# Designing a minibinder for dUTP diphosphatase

The target is dUTP diphosphatase from Bacillaceae.

Target sequence: MNILKLFKNKKVRGFEVLNDFKEHFENFSVLKPTRKTLNAAGYDIAAVGDYVIPPNSKAIINTGLTAYMKEDEWLALFVRSGLAYGKDLTLQNATGVIDADFYGNHIRILLRNEGTEPFVVNHGDRIAQGIFLPYLTADDDYASELRTGGFGSTGGVSAA

Starting binder: MKILQTMVKQSPEELSEEEIQEGRELALSYFPGVEPADPIRVSKEYDPDSGTYLYYFEAEREA

Backbone model:
């Protein structure tokens, strides 16, 4: 990325499609995140690929996305029950937490089916909602290290 | 354009060959656009966080 061009075209907040997934978005088989209505707080996030989650199983759902935001913001991920059957889907970690310094890493959604029937996710189904939020720190905050090993360390964060 | 299709079955023990074949049949019944002659690919990994095996049943379809 050209750093001078980045400063001229300041990116404040948004989603980008990762290179390995561009074909799916360029031909519109998956749509980039949007808010459904003017006053909706969250951006609908779609699955890339088809998935079947049997009862008592989990799946890591690809989104093809990374997100950028201000360093004092985070992207909160919540599960949606779009075209899915069964009501017992959960985020394995309740709410996904995407830090600002996760930019460049693939956002993946970890779902667990606690129901009794297979849960089906079709390519392009909106299965999560993302909300950009500010965060605050405590008086004696000690976190000062920069993220290391963004590529190839622990892989993508699966918080949704 | 190819679309990946995945079913993951979590099991505390390794699946028998009969159980693996049952998984292939289940995946085939749910995967749209897959021809019956196409093989469902199967692989496994051990997940130390859960202490279980993850069996991946995978195919592709054209879109």
């Amino acid at each position: 990325m050209n750093i001078l061009k980045l400063f001229k075209n300041k990116k404040v907040r948004g989603f980008e499609v990762l290179n390995d997934f561009k074909e799916h978005f360029e031909n519109f088989s998956v749509l980039k995140p949007t808010r459904k209505t003017l006053n909706a707080a969250g951006y609908d996030i779609a699955a890339v690929g088809d998935y079947v989650i049997p009862p008592n199983s989990k799946a890591i759902i690809n989104t093809g996305l990374t997100a950028y935001m201000k360093e004092d913001e985070w992207l909160a991920l919540f599960v949606r029950s779009g075209l899915a059957y069964g009501k017992d889907l959960t985020l394995q970690n309740a709410t996904g937490v995407i830090d600002a310094d996760f930019y460049g890493n693939h956002i993946r959604i970890l779902l667990r089916n606690e129901g009794t029937e297979p849960f089906v996710v079709n390519h392009g189904d909106r299965i999560a909602q993302g909300i950009f939020l500010p965060y605050l720190t405590a008086d004696d905050d000690y976190a000062s290290e920069l993220r290391t090993g963004g590529f190839g360390s622990t892989g993508g964060v699966s918080a949704a | 354009m190819k679309i990946l299709q995945t079913m993951v079955k979590q099991s505390p023990e390794e699946l028998s060959e009969e159980e693996i074949q049952e998984g292939r049949e289940l995946a085939l019944s749910y995967f749209p656009g897959v021809e019956p002659a196409d093989p469902i690919r199967v692989s496994k990994e051990y997940d130390p966080d859960s202490g279980t095996y993850l069996y991946y049943f995978e195919a592709e379809r054209e879109a």

The structures and outcomes described here are all computational predictions, not experimental measurements.

## The binder's first strand and its neighbours

Problem: Binder Ile3, in the first strand, rests against target Gly49 and His123. Suppose Ile3 to Leu were introduced. What would happen to binding?

Solution: It would probably weaken greatly. Leu3 keeps His123 but loses Gly49, although binder Val8 gains contacts with target Val52 and Ala59. Both side chains are equally large, so isoleucine's branching near the backbone may fit better.

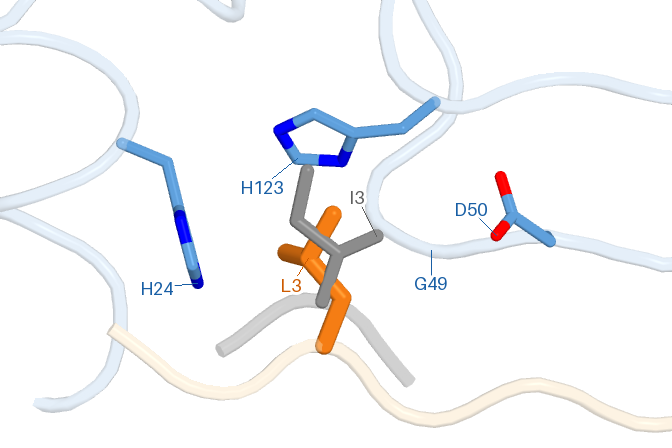
Ile3 to Leu beside target His24, Gly49, Asp50 and His123, with the old side chain gray, the new one orange and target residues blue. Only one of the repeated predictions is pictured each time, with dashes for its possible hydrogen bonds; a bond that most other predictions lack is treated as absent in the text.

Problem: Binder Gln5 hydrogen-bonds to target Asp50, and Tyr30, on the binder's helix, lies against target Val52, Pro118 and Val120. What happens to affinity with Gln5 to Asp and Tyr30 to Phe?

Solution: Predicted affinity falls sharply, and the model cannot place this candidate reliably. Asp5 might repel target Asp50, and Phe30 lacks tyrosine's hydroxyl, but the two effects cannot be separated.

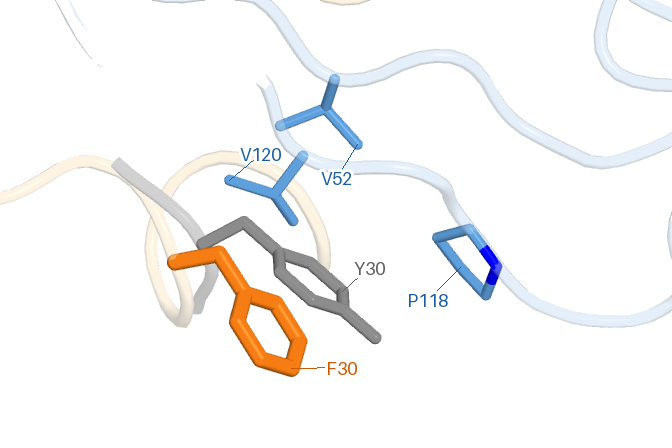
Tyr30 to Phe, overlaid on the earlier pose, with target Val52, Pro118 and Val120.

Problem: Binder Ile3 contacts target Gly49 and His123, while binder Val8 only grazes target Val52, Pro54, Ser57 and Lys58. Is the effect of Ile3 to Leu with Val8 to Ile positive, negative, or null?

Solution: Strongly negative, by prediction, with no dependable binding arrangement. Leu3 already does badly alone, so Ile8's part is unclear.

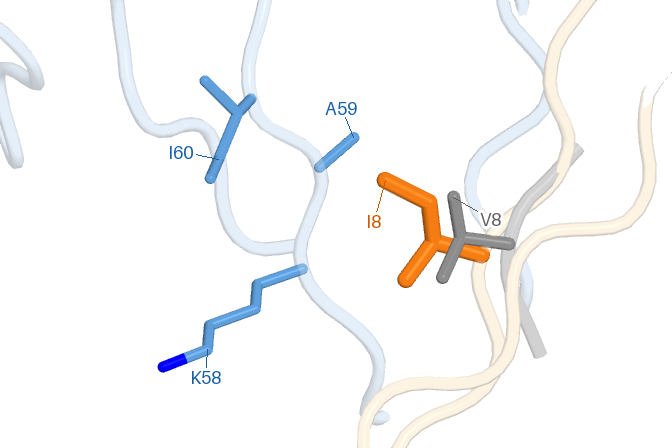
Val8 to Ile near target Lys58, Ala59 and Ile60.

Problem: Binder Met1 leans on Glu23, His24 and Asn27 of a target helix. Is the Met1 to Arg variant predicted to be the better binder?

Solution: No, predicted worse. Arg1 forms a salt bridge with target Glu23 and a hydrogen bond to the backbone of target Asp20, but leaves His24 and Asn27. Binder Val8 gains contacts, while binder Pro32 loses target Asp50. Exposed charge pairs may not repay the lost packing.

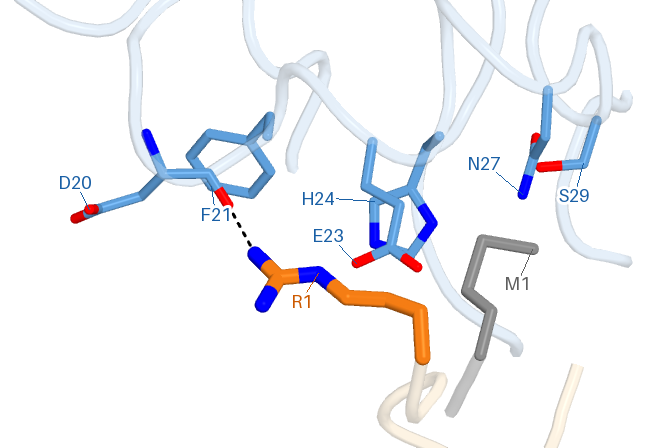
Met1 to Arg among target Asp20, Phe21, Glu23, His24, Asn27 and Ser29.

## The surface around target Val52 and Asp50

Problem: Binder Met7 covers target Val52 and Pro54, and binder Tyr30 covers target Val52, Pro118 and Val120. Suppose Met7 to Glu and Tyr30 to Arg were introduced. How would binding respond?

Solution: It would likely become much weaker. The model finds no convincing complex. Both substitutions bring charge to a nonpolar patch, which is probably costly, though neither is isolated.

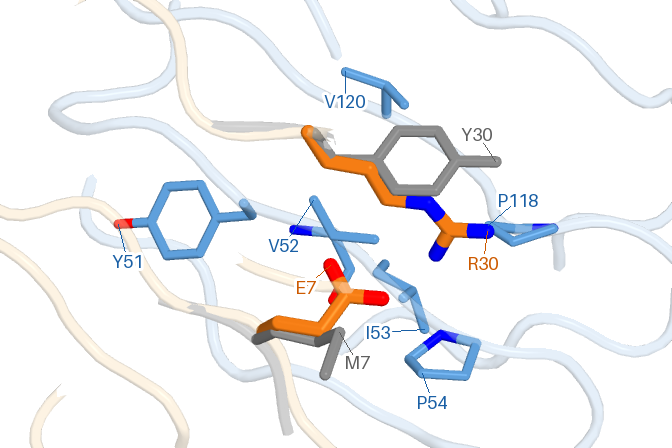
Tyr30 to Arg and Met7 to Glu, overlaid on the earlier pose, with target Tyr51, Val52, Ile53, Pro54, Pro118 and Val120.

Problem: Binder Arg61, in the third strand, forms a salt bridge with target Asp50. What happens to affinity with Arg61 to Tyr?

Solution: Predicted affinity drops steeply, and the binder's placement becomes uncertain. Neutral tyrosine cannot replace the charge pair, which appears to be an anchor.

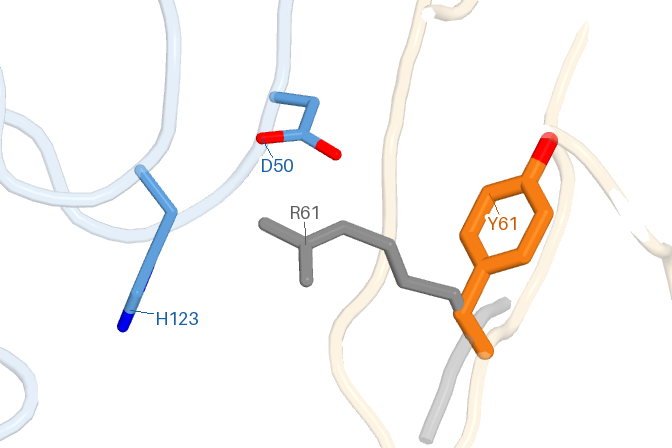
Arg61 to Tyr, overlaid on the earlier pose, with target Asp50 and His123.

Problem: Binder Tyr30 spans target Val52, Pro118 and Val120. Is the effect of Tyr30 to Ile on affinity positive, negative, or null?

Solution: Negative, and by a wide predicted margin. No trustworthy arrangement emerges. Being nonpolar is apparently not enough: this patch may need tyrosine's reach and broad ring, and perhaps its hydroxyl.

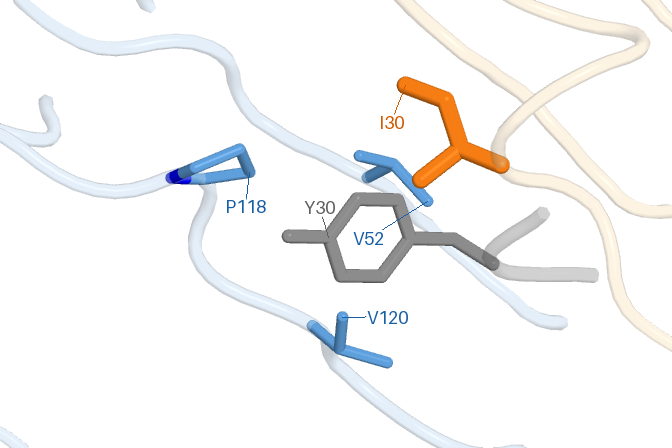
Tyr30 to Ile facing target Val52, Pro118 and Val120.

## The binder's amino-terminal segment

Problem: Binder Met1 touches target Glu23, His24 and Asn27, and binder Val8 skims target Val52, Pro54, Ser57 and Lys58. Is the variant with Met1 to Pro and Val8 to Thr predicted to bind better?

Solution: Yes, predicted better, and it becomes the running best. Pro1 keeps Glu23 and His24. Thr8 makes a backbone hydrogen bond with Val52 and sits against Lys58. A compact terminus or longer strand pairing could help, but neither substitution is isolated, and that backbone bond also appears in poorer candidates.

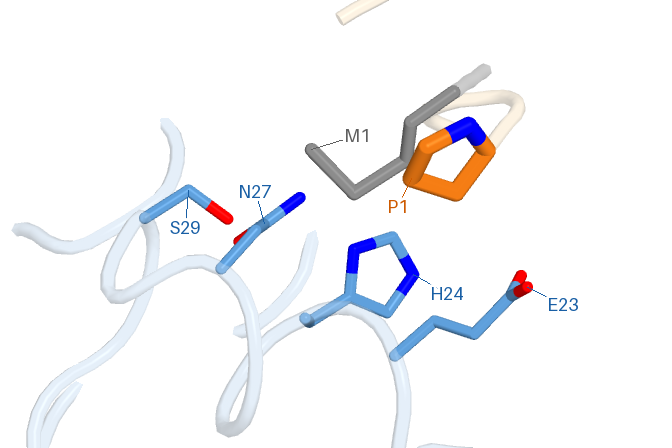
Met1 to Pro beside target Glu23, His24, Asn27 and Ser29.

Problem: Binder Leu4 shares a backbone hydrogen bond with target Asp50. Suppose Leu4 to Pro were introduced into the running best. What would happen to binding?

Solution: It would likely improve, and Pro4 joins Pro1 and Thr8 in the running best. The backbone bond survives, presumably through the carbonyl, since proline has no amide hydrogen. Pro4 also meets target Gly49. That contact or a stiffer backbone may help, though neither need be the cause.

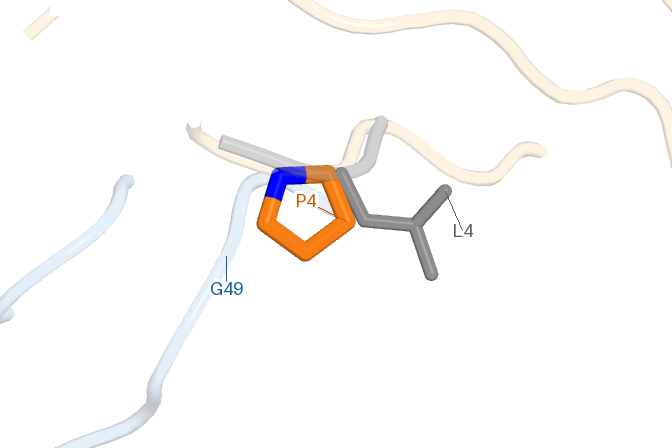
Leu4 to Pro next to target Gly49.

Problem: Binder Gln5 lies against target Asp50 and hydrogen-bonds to it. What happens to affinity with Gln5 to Lys?

Solution: Predicted affinity falls a long way. Lys5 gains a salt bridge with Asp50, but binder Tyr30 loses target Val120 and binder Phe31 loses target Val52. Binder Arg61 already pairs with Asp50, so a second positive charge may add little while disturbing the packing nearby.

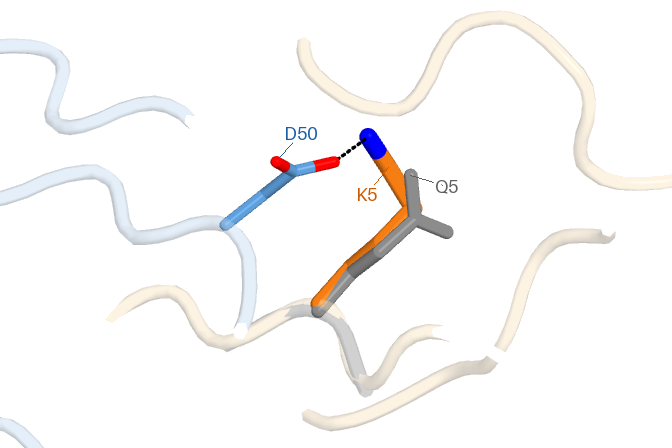
Gln5 to Lys beside target Asp50.

## The charged sites at target Arg112 and Asp50

Problem: Binder Gln10 hydrogen-bonds to target Arg112 and, through its backbone, to target Ser57. Binder Pro32, in a loop, just brushes target Asp50. Is the effect of Gln10 to Glu with Pro32 to Lys positive, negative, or null?

Solution: Positive, by prediction, and both enter the running best. Glu10 keeps Ser57, adds contact with target Lys58 and forms a salt bridge with Arg112. Lys32 only grazes target Asn122. Binder Thr6 gains target Tyr51, while binder Gln5 loses its hydrogen bond to Asp50 and binder Phe31 slips from target Val52. An acid plausibly suits this basic patch, but the credit belongs to the pair.

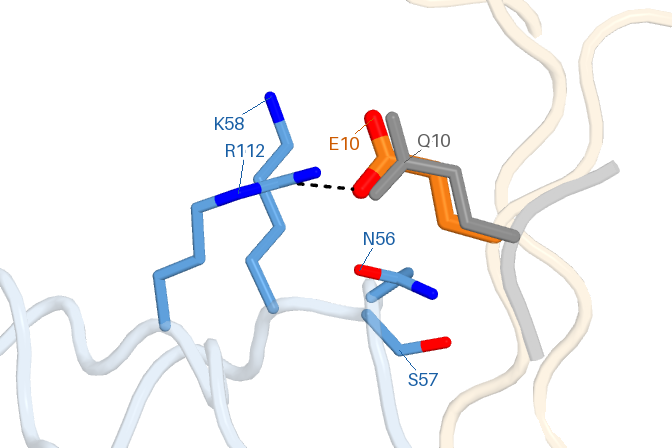
Gln10 to Glu among target Asn56, Ser57, Lys58 and Arg112.

Problem: Binder Phe31 now scarcely reaches target Val52, and binder Arg61 pairs with target Asp50. Is the variant with Phe31 to Leu and Arg61 to Tyr predicted to bind better?

Solution: No, predicted far worse. Leu31 makes no lasting target contact, and Tyr61 offers Asp50 only a hydrogen bond. Binder Ile3, Thr8 and Tyr30 also lose packing. Given Tyr61's earlier result alone, the missing charge is a likely contributor.

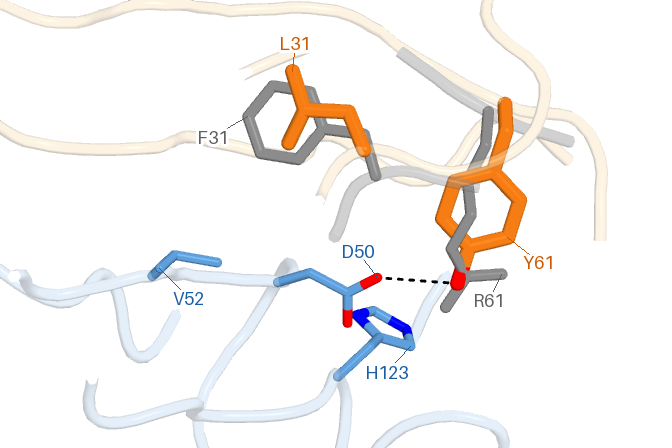
Arg61 to Tyr and Phe31 to Leu with target Asp50, Val52 and His123.

Problem: Binder Met7 rests on target Val52 and Pro54, and binder Glu10 engages target Ser57, Lys58 and Arg112. Suppose Met7 to Asp and Glu10 to Asp were introduced. What would binding do?

Solution: It would probably weaken severely, with no reliable complex modelled. Asp7 brings charge to a nonpolar surface, and the shorter Asp10 may not reach Arg112. Either could be responsible.

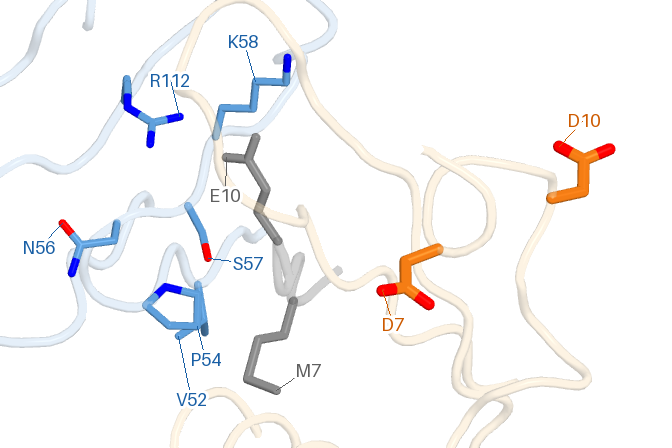
Glu10 to Asp and Met7 to Asp, overlaid on the earlier pose, with target Val52, Pro54, Asn56, Ser57, Lys58 and Arg112.

Problem: Binder Ile3 touches target Gly49 and His123, and binder Arg61 bridges to target Asp50. What happens to affinity with Ile3 to Arg and Arg61 to Leu?

Solution: Predicted affinity falls sharply. Arg3 takes over the salt bridge and keeps His123 but loses Gly49, while Leu61 has no stable partner. Binder Glu10 and Tyr30 lose some packing too. Moving the charge apparently cannot replace the original arrangement.

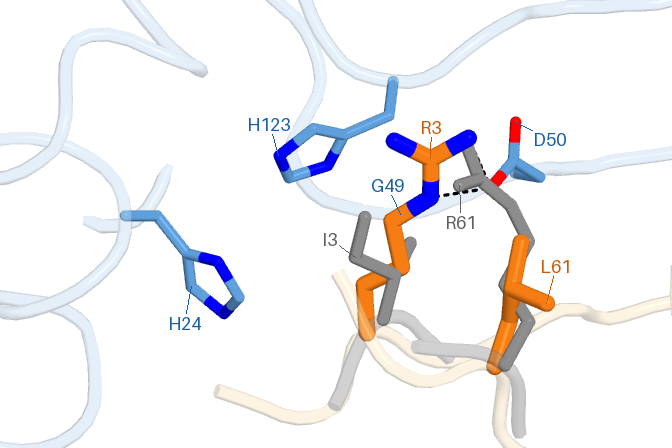
Ile3 to Arg and Arg61 to Leu with target His24, Gly49, Asp50 and His123.

Problem: Binder Ile3 sits against target Gly49 and His123, and binder Glu10 pairs with target Arg112. Is the effect of Ile3 to Asn with Glu10 to Thr positive, negative, or null?

Solution: The prediction is strongly negative. Asn3 hydrogen-bonds to target Asp50 but leaves Gly49. Thr10 keeps target Ser57 and, like binder Thr8, bonds to the backbone of target Lys58, but loses Arg112. The new hydrogen bonds seem not to repay these losses.

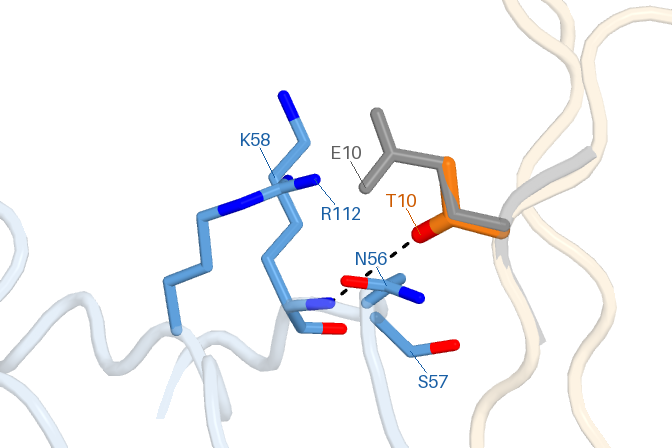
Glu10 to Thr among target Asn56, Ser57, Lys58 and Arg112.

## Along the paired strands

Problem: Binder Lys2 lightly touches target His24, and binder Pro4 meets target Gly49 and the backbone of Asp50. Is the variant with Lys2 to Gln and Pro4 to Lys predicted to bind better?

Solution: No, predicted comparable, so the running best stands. Gln2 stays peripheral, and Lys4 keeps the backbone bond without touching Gly49. Binder Thr8 trades packing on target Lys58 for a hydrogen bond to its backbone. Proline thus seems dispensable, at least alongside Gln2.

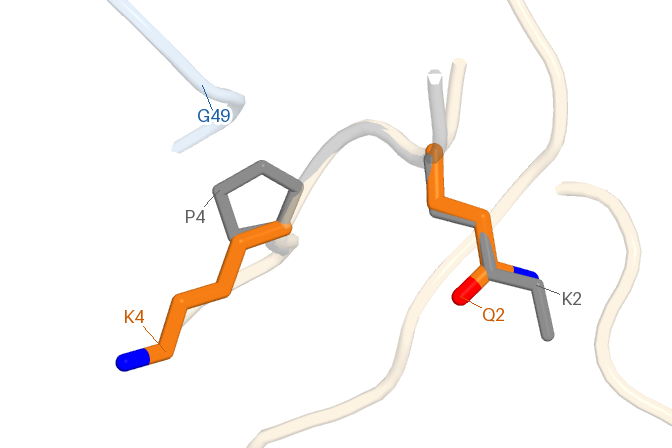
Pro4 to Lys and Lys2 to Gln, with target Gly49.

Problem: Binder Met7 lies over target Val52 and Pro54, and binder Lys9 hardly reaches target Ser57. Suppose Met7 to Trp and Lys9 to Arg were introduced. What would happen to binding?

Solution: It would likely weaken greatly. Both new residues keep the old contacts, but binder Thr8 loses its packing against target Lys58 and binder Tyr30 loses target Val120. Tryptophan's bulk may displace its neighbours, although Arg9 could contribute.

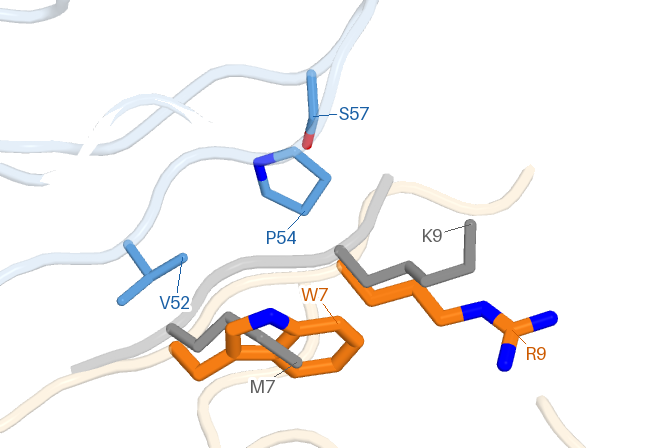
Met7 to Trp and Lys9 to Arg with target Val52, Pro54 and Ser57.

Problem: Binder Ile3 contacts target Gly49 and His123, and binder Glu10 contacts target Ser57, Lys58 and Arg112. What happens to affinity with Ile3 to Gln and Glu10 to Thr?

Solution: Predicted affinity drops steeply. Like asparagine, Gln3 bonds to target Asp50 and gives up Gly49, while Thr10 again loses Arg112. Binder Thr8 swaps its packing against Lys58 for a bond to that backbone. A longer amide offers no rescue, though Thr10 may account for either result.

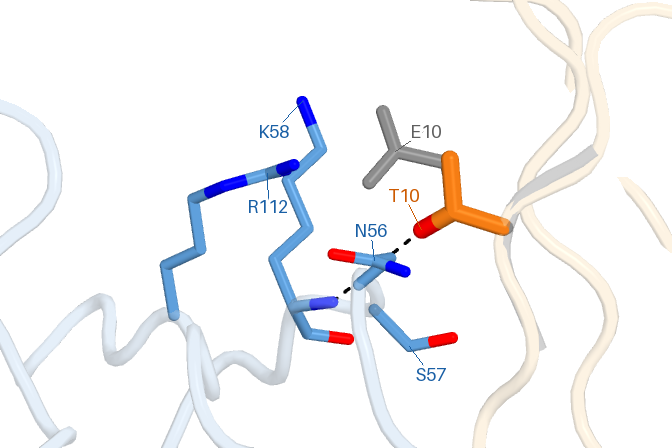
Glu10 to Thr beside target Asn56, Ser57, Lys58 and Arg112.

## What this target wants

The best design carries Met1 to Pro, Leu4 to Pro, Val8 to Thr, Gln10 to Glu and Pro32 to Lys. It is predicted to bind far better than the starting binder, with a confidently modelled interface.

Best design: PKIPQTMTKESPEELSEEEIQEGRELALSYFKGVEPADPIRVSKEYDPDSGTYLYYFEAEREA

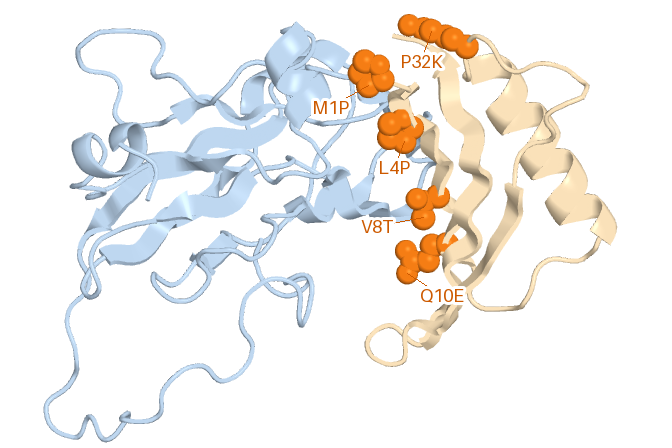
The whole final complex, with the target pale blue, the binder pale orange and side chains that differ from the start as orange spheres.

The predictions favor a binder strand whose positions 4, 6 and 8 pair through their backbones with target Asp50 and Val52. Beside it, they favor binder Ile3 against target Gly49 and His123, a flexible nonpolar Met7 over target Val52 and Pro54, and an aromatic Tyr30 across target Val52, Pro118 and Val120.

They also favor well-placed charges: binder Arg61 at target Asp50, with neutral Gln5 alongside, and binder Glu10 at target Arg112. Binder Asp47 and Leu54 meet target Lys58 but remain untested. Binder positions 2 and 4 appear more tolerant.

The predictions argue against charge on the nonpolar patch, extra bulk at binder position 7, and replacing Ile3, Tyr30 or Arg61, though some of this evidence comes from paired substitutions. They also discourage adding a salt bridge or hydrogen bond at the expense of existing packing.